Mutations in a minibinder against a DapH/DapD/GlmU-related protein

The target was a DapH/DapD/GlmU-related protein from Actinomycetes, or possibly one domain of it: MTGCFINFDAVFLDPAPITLGNHVQIGPRCQLLTPLHPMEDHEARKAGVESAGPITIGNNVWLGGGVIVCPNVTIGDNVVIGAGSVVTRDIPSHTFAAGYPARVKREI

The starting binder had the sequence: SFALRLSLLEAEAIEDQLVATLAEQGFGLKEATPLPTDDPNVTRTRLIFKSDKDDPDAPPALRVDVTKVRRGNRWRAALEFSDAN

The predicted pose of the binder on its target:
Amino acid sequence: MTGCFINFDAVFLDPAPITLGNHVQIGPRCQLLTPLHPMEDHEARKAGVESAGPITIGNNVWLGGGVIVCPNVTIGDNVVIGAGSVVTRDIPSHTFAAGYPARVKREI
Amino acid sequence: SFALRLSLLEAEAIEDQLVATLAEQGFGLKEATPLPTDDPNVTRTRLIFKSDKDDPDAPPALRVDVTKVRRGNRWRAALEFSDAN
């Protein structure tokens, strides 16, 4: 894991693995969140049922400041995520994505 | 690549958290060297970790430069990971 930089105030919640490739730049205040709680099963949520989905980030990726990455997300290689985005689904390699939820905007 | 398990909410204890976390993953702390800064509110420390396992997917050594910045009563931390070889 060479060439990575994790900027100030980042949060890694990792009951499931968070895996970074090489040359990953994590902007300030980014949150990588693997915990999951039941959404529709109200009794299970009340009972404290919890699971987790892993996060995988490839090589040469830049997460802009304040990006949130949700559980069960794979970000490919050579990706840029615009500041403040919420990544809820996988992002293919060689793309710029941004927004809430993050959408691929163009190839790069 | 390897799994990174950190919480960065406790910046004052980040070096201890990092040492414990990397030790669980087979990387032992071998050196800790203060780095110079021009700002009395900033401290920088270079940590060198060595692997105690022959894992072809993991680097044999990691350098982690920890920058801590004091803002009022709070500390903030940033981490830079490099190959140490």

All structures and effects described here were computed, and none was confirmed by experiment.

The first mutant combined L9→H, V69→I and R76→A. In the binder, loop residue L9 had no lasting contact with the target, V69 in strand 4 lay against the target's F8, and R76 in strand 5 touched that ring and formed a salt bridge with the target's D9. The mutant was predicted to grip less firmly than its parent, meaning the best design so far, and was dropped. It could not be placed reliably on the target, and no single mutation could be blamed.

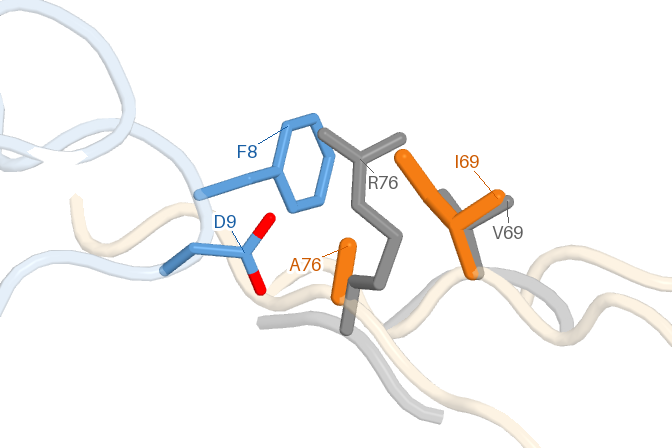
R76→A and V69→I are overlaid on the parent's pose near target F8 and D9, with old side chains gray, new ones orange and target residues blue. The close-ups each come from a single predicted structure, whose polar contacts are dashed; the text goes by what most predictions agree on, which may be fewer bonds.

A78→E replaced a strand 5 alanine that rested against the target's N7 and F8. Predicted binding went down, and no dependable binding geometry emerged. A site that accommodated a methyl group probably had little room for glutamate, whose charge is costly to remove from water.

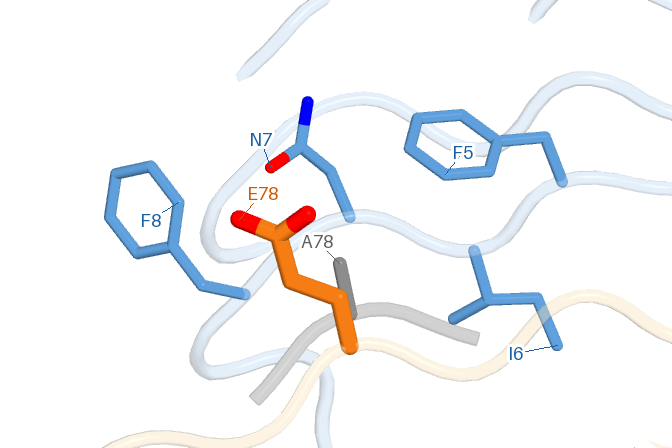
A78→E is shown with target F5, I6, N7 and F8.

F81→L altered a strand 5 residue that packed against the target's M1 and I6 and made backbone hydrogen bonds with its G3 and C4. The mutant was expected to be about as able to bind as the parent and was not kept. Leucine preserved the packing and the bond to C4, though not that to G3, while the binder's D83 gained a hydrogen bond to the backbone of target M1. An aliphatic side chain could apparently stand in for the ring.

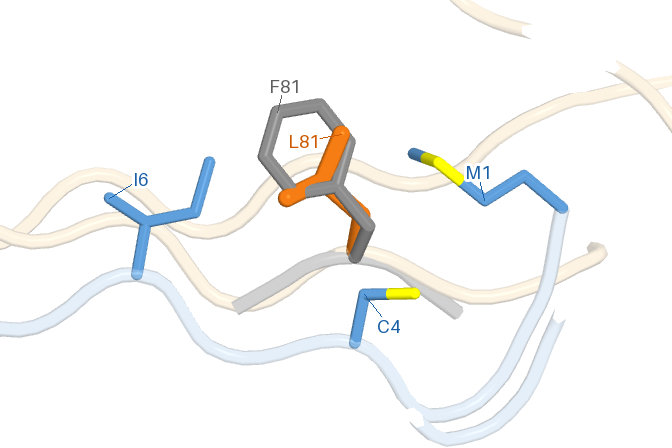
F81→L is shown with target M1, C4 and I6.

R76→I, A78→S, E80→D and F81→N changed much of strand 5, where the old residues covered the target's M1 and its stretch from F5 to D9. They yielded a binder with a weaker modelled grip. Its position was uncertain, but putting polar asparagine into the hydrophobic site at binder position 81 was one plausible cost.

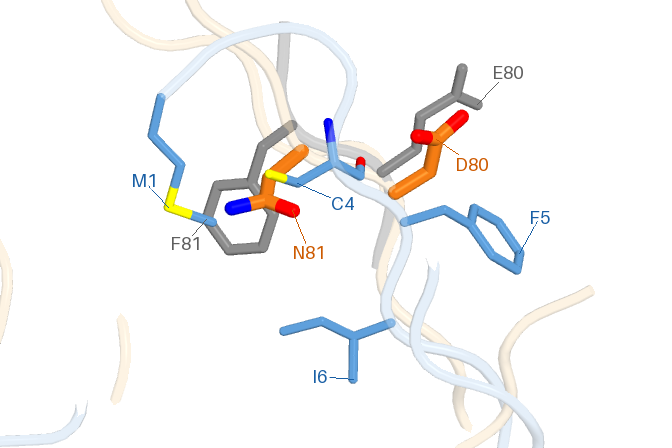
F81→N and E80→D are overlaid on the parent's pose beside target M1, C4, F5 and I6.

L79→E changed a strand 5 residue whose backbone was hydrogen-bonded to that of the target's I6. Computed binding fell, leaving no trustworthy model of the complex. Glutamate can make the same backbone bond, so the side chain was presumably at issue: leucine may have supported the strand or its nonpolar surroundings in a way a charged group could not.

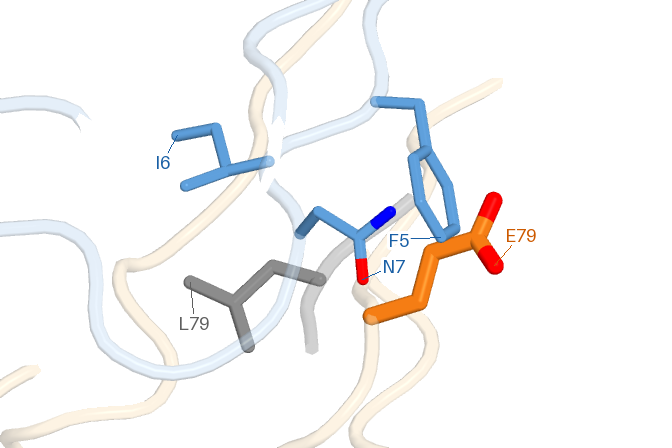
L79→E is overlaid on the parent's pose beside target F5, I6 and N7.

L6→R in strand 1 and L8→M in the following loop were joined by R76→H. The leucines had only grazed the target around F12, whereas the arginine had paired with its D9. This mutant was predicted to be less able to bind. With its placement unresolved, contacts could not explain the loss.

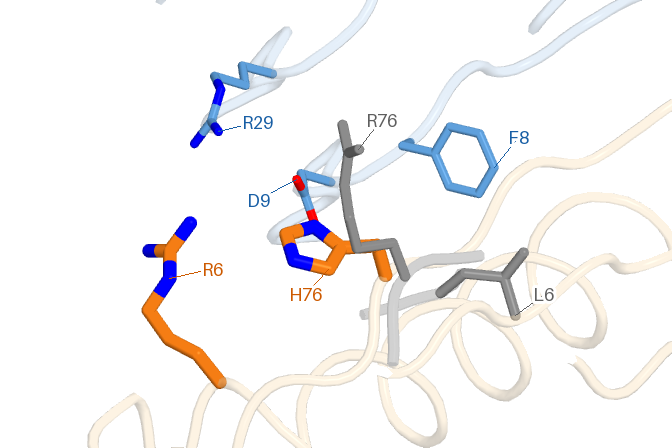
R76→H and L6→R are shown with target F8, D9 and R29.

Next came R5→A, E80→A and F81→W. The binder's R5, in strand 1, had formed a salt bridge with target D14, E80 had lain on target F5, and F81 on target M1 and I6. The resulting binder held less firmly in the prediction and found no well-defined position. Tryptophan may have been too bulky, or alanine too short to cover F5, but the effects were not separated.

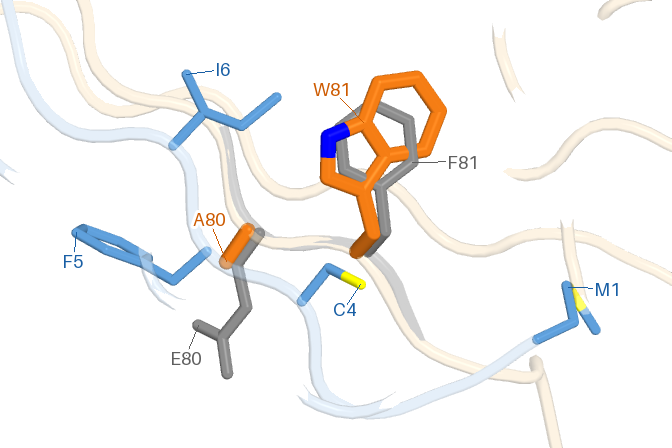
F81→W and E80→A are shown with target M1, C4, F5 and I6.

S1→F, F2→M and L4→M altered the start of strand 1. The binder's F2 had packed against the target's M1, while S1 and L4 made glancing contacts that included the target's L20. The prediction was for reduced binding. The modelled arrangement was too doubtful to suggest why.

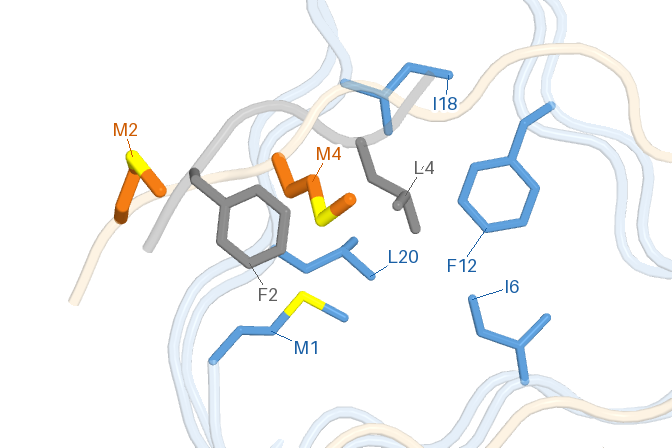
L4→M and F2→M are overlaid on the parent's pose among target M1, I6, F12, I18 and L20.

L8→W enlarged a loop residue that had brushed the target's I6 and F12. It left the binder's computed ability to bind about the same and was not retained. Tryptophan only skimmed the target's D9, although binder L79 and F81 gained packing on target I6 and C4, respectively. The larger ring seemed to find little extra surface to bury.

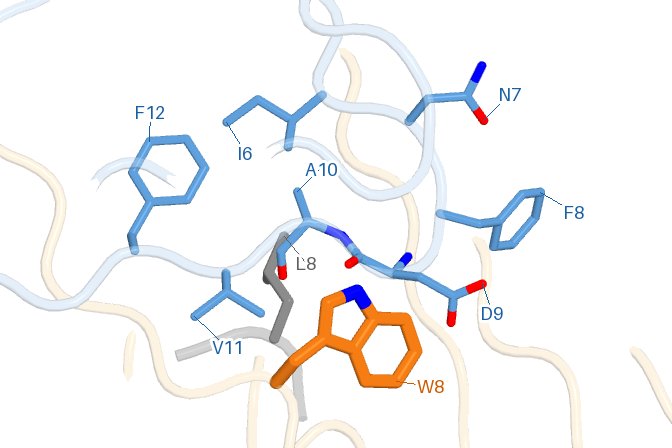
L8→W is shown with the target segment from I6 to F12.

A3→E, A13→D, R76→S and E80→D were made together. In the parent, A3 in strand 1 lightly touched the target's P17 to T19, loop residue A13 had no stable partner, R76 met the target's F8 and D9, and E80 its F5. The mutant was predicted to grip more firmly and became the parent.

The new E3 packed against target P17, S76 hydrogen-bonded to both the backbone and side chain of target D9, and D80 stayed on target F5. Binder F2 gained a backbone bond with target L20, and binder L79 and F81 added packing, while R5 lost its salt bridge. A short hydrogen-bond donor apparently suited D9 without any need for an opposing charge, though the credit belonged to the set.

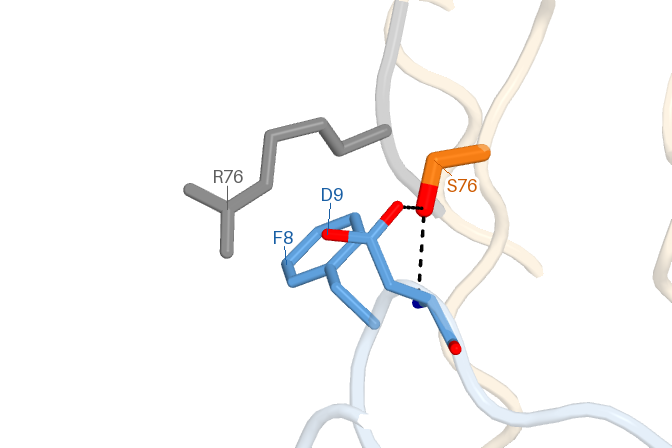
R76→S is shown with target F8 and D9.

L9→R replaced a loop leucine that now rested on the target's V11. Predicted binding was essentially flat, and the parent stayed. Arginine kept that contact, packed against the target's D9 and hydrogen-bonded to its backbone, while binder L8 settled onto target I6. The cost of ordering a long, well-hydrated side chain may have offset these additions.

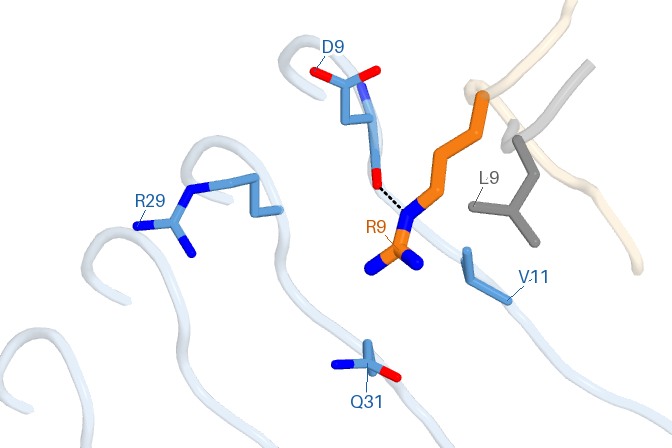
L9→R is shown near target D9, V11, R29 and Q31, with the parent overlaid on the mutant's pose.

L9→R was then combined with F2→I and E10→D. The binder's F2 had touched target M1 and bonded to the backbone of target L20, and loop residue E10 had no persistent contact. This mutant was computed to be better able to bind, and all three mutations were carried forward. I2 kept the contacts of phenylalanine, R9 and L8 behaved as in the preceding mutant, and D10 stayed unengaged; binder L4 and L79 lost some packing. Since L9→R alone had been neutral, the gain presumably required at least one of the other mutations, for reasons the contacts did not reveal.

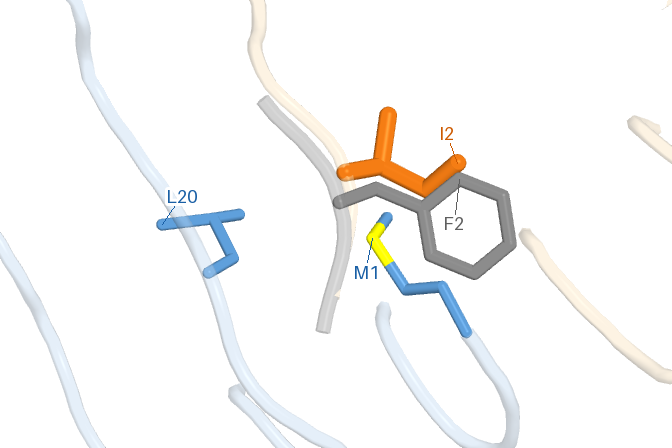
F2→I is shown with target M1 and L20.

L8→Y, D80→A and D83→H followed. The binder's L8 now lay against the target's I6, D9 and A10, with a backbone bond to the last; D80 covered target F5, and D83 in strand 5 was at the fringe of target M1 and T2. The predicted grip was far weaker, and the complex was poorly defined. Alanine at position 80 had also featured in an earlier loss, hinting that contact with F5 mattered, but it was never tested alone.

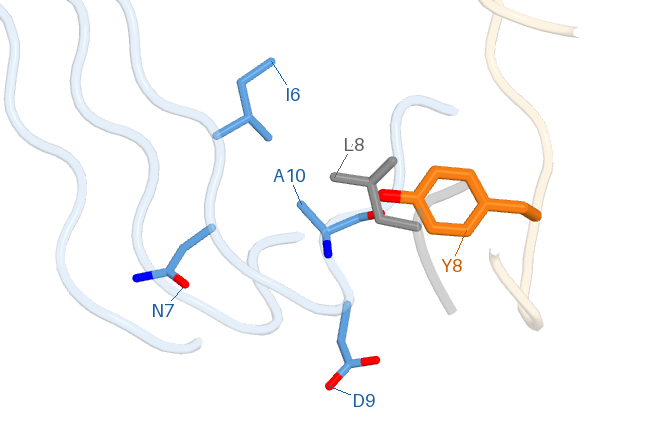
L8→Y is overlaid on the parent's pose beside target I6, N7, D9 and A10.

R5→A, now on its own, shortened an arginine that still leaned on the target's D14 but no longer formed a salt bridge. Computed binding went up, and the mutation was kept. Alanine made only faint contact with the target's F12 and D14, so no new interaction explained the gain. Perhaps a flexible, charged side chain without an ionic partner had cost more than it contributed.

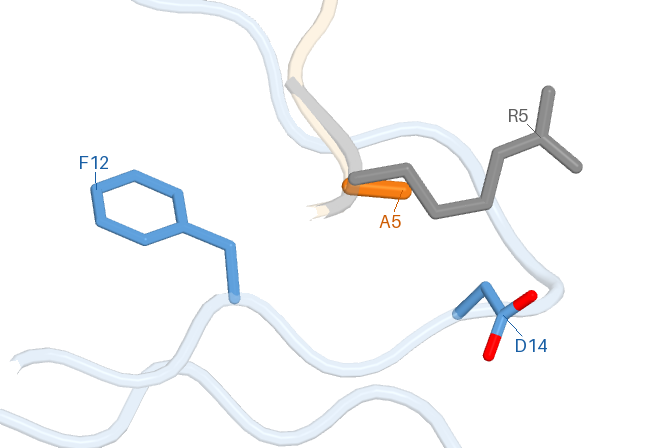
R5→A is shown with target F12 and D14.

A77→L, A78→E and F81→M all fell in strand 5. The binder's A77 had grazed the target's N7 to D9, A78 sat against its F5, N7 and F8, and F81 against its M1, C4 and I6. The mutant was expected to be far less able to bind and had no credible bound position. A78→E, already harmful alone in the starting design, was a likely contributor.

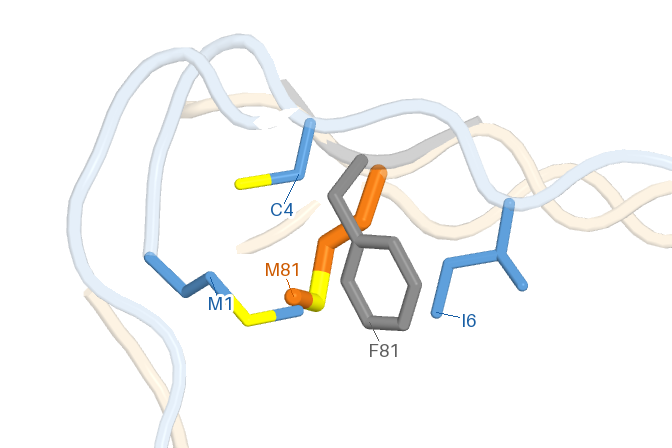
F81→M is overlaid on the parent's pose beside target M1, C4 and I6.

K50→R in strand 3 and N73→S in a loop accompanied S82→R in strand 5. Of the old residues, only S82 reached the target, and only lightly, at T2 and G3. These mutations yielded a firmer modelled grip and a new parent. Their own contacts were unchanged, but binder D83 gained packing on target T2, and binder R74 lost a salt bridge with target D9. Any benefit may therefore have been indirect.

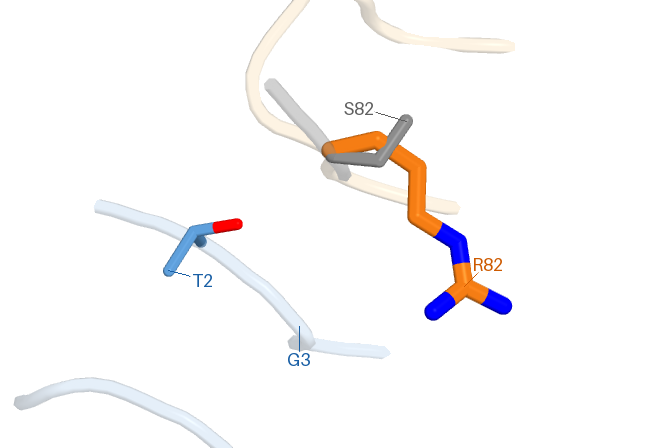
S82→R is shown with target T2 and G3.

S1→L, A78→L and D80→Y each added bulk. The binder's S1 had skirted the target's T19 to G21, A78 had met its F5, N7 and F8, and D80 its F5. Predicted binding dropped sharply, and the parent was retained. L1 made no stable contact, L78 kept alanine's partners, and Y80 reached target G3 as well as F5. Binder L4 and R74 regained their earlier contacts, but I2 lost its backbone bond with target L20. The larger side chains may have disturbed the alignment of the binder's strands with the target.

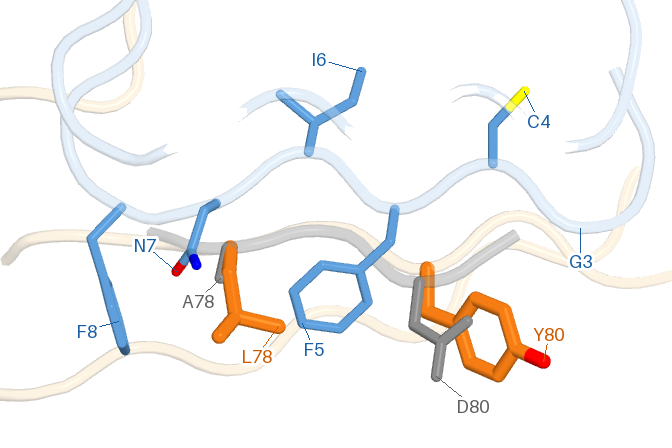
A78→L and D80→Y are shown with the target segment from G3 to F8.

The best design overall, predicted to bind far better than the start, carried F2→I, A3→E, R5→A, L9→R, E10→D, A13→D, K50→R, N73→S, R76→S, E80→D and S82→R: SIELALSLRDAEDIEDQLVATLAEQGFGLKEATPLPTDDPNVTRTRLIFRSDKDDPDAPPALRVDVTKVRRGSRWSAALDFRDAN

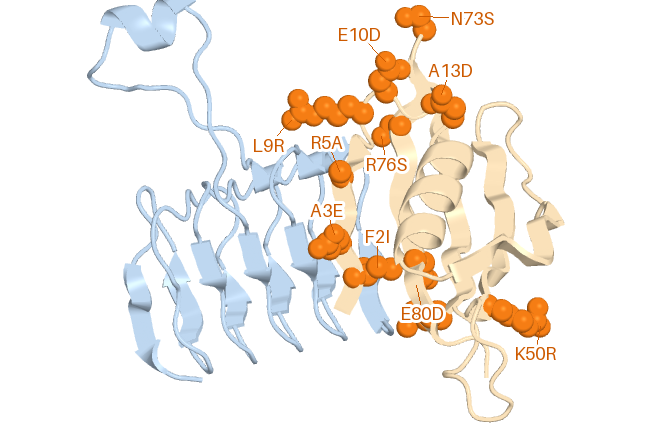
The final complex is shown with the target pale blue, the binder pale orange and the side chains that differ from the start as orange spheres.

The predictions favored a binder that paired backbone to backbone with this target along two segments. Binder positions 2, 4, 6 and 8 bonded to the target's L20, I18, F12 and A10, respectively, while position 79 bonded to its I6 and position 81 to its G3 and C4. On this framework they favored hydrophobic side chains: isoleucine at 2 against target M1, leucine at 79, and phenylalanine or leucine at 81 against target M1 and I6. Leucines remained at 4, 6 and 8, with tryptophan tolerated at 8, and binder T67 and V69 covered target F8.

Alanine was preferred at binder position 78 and, once the salt bridge had gone, at 5. Serine at 76 and arginine at 9 supplied hydrogen bonds to target D9, while glutamate at 3 lay on target P17 and aspartate at 80 on target F5, although each was adopted only in combination. The predictions argued most clearly against glutamate at 78 or 79 and, less certainly, against bulk at 78, alanine or tyrosine at 80, and polar or oversized residues at 81.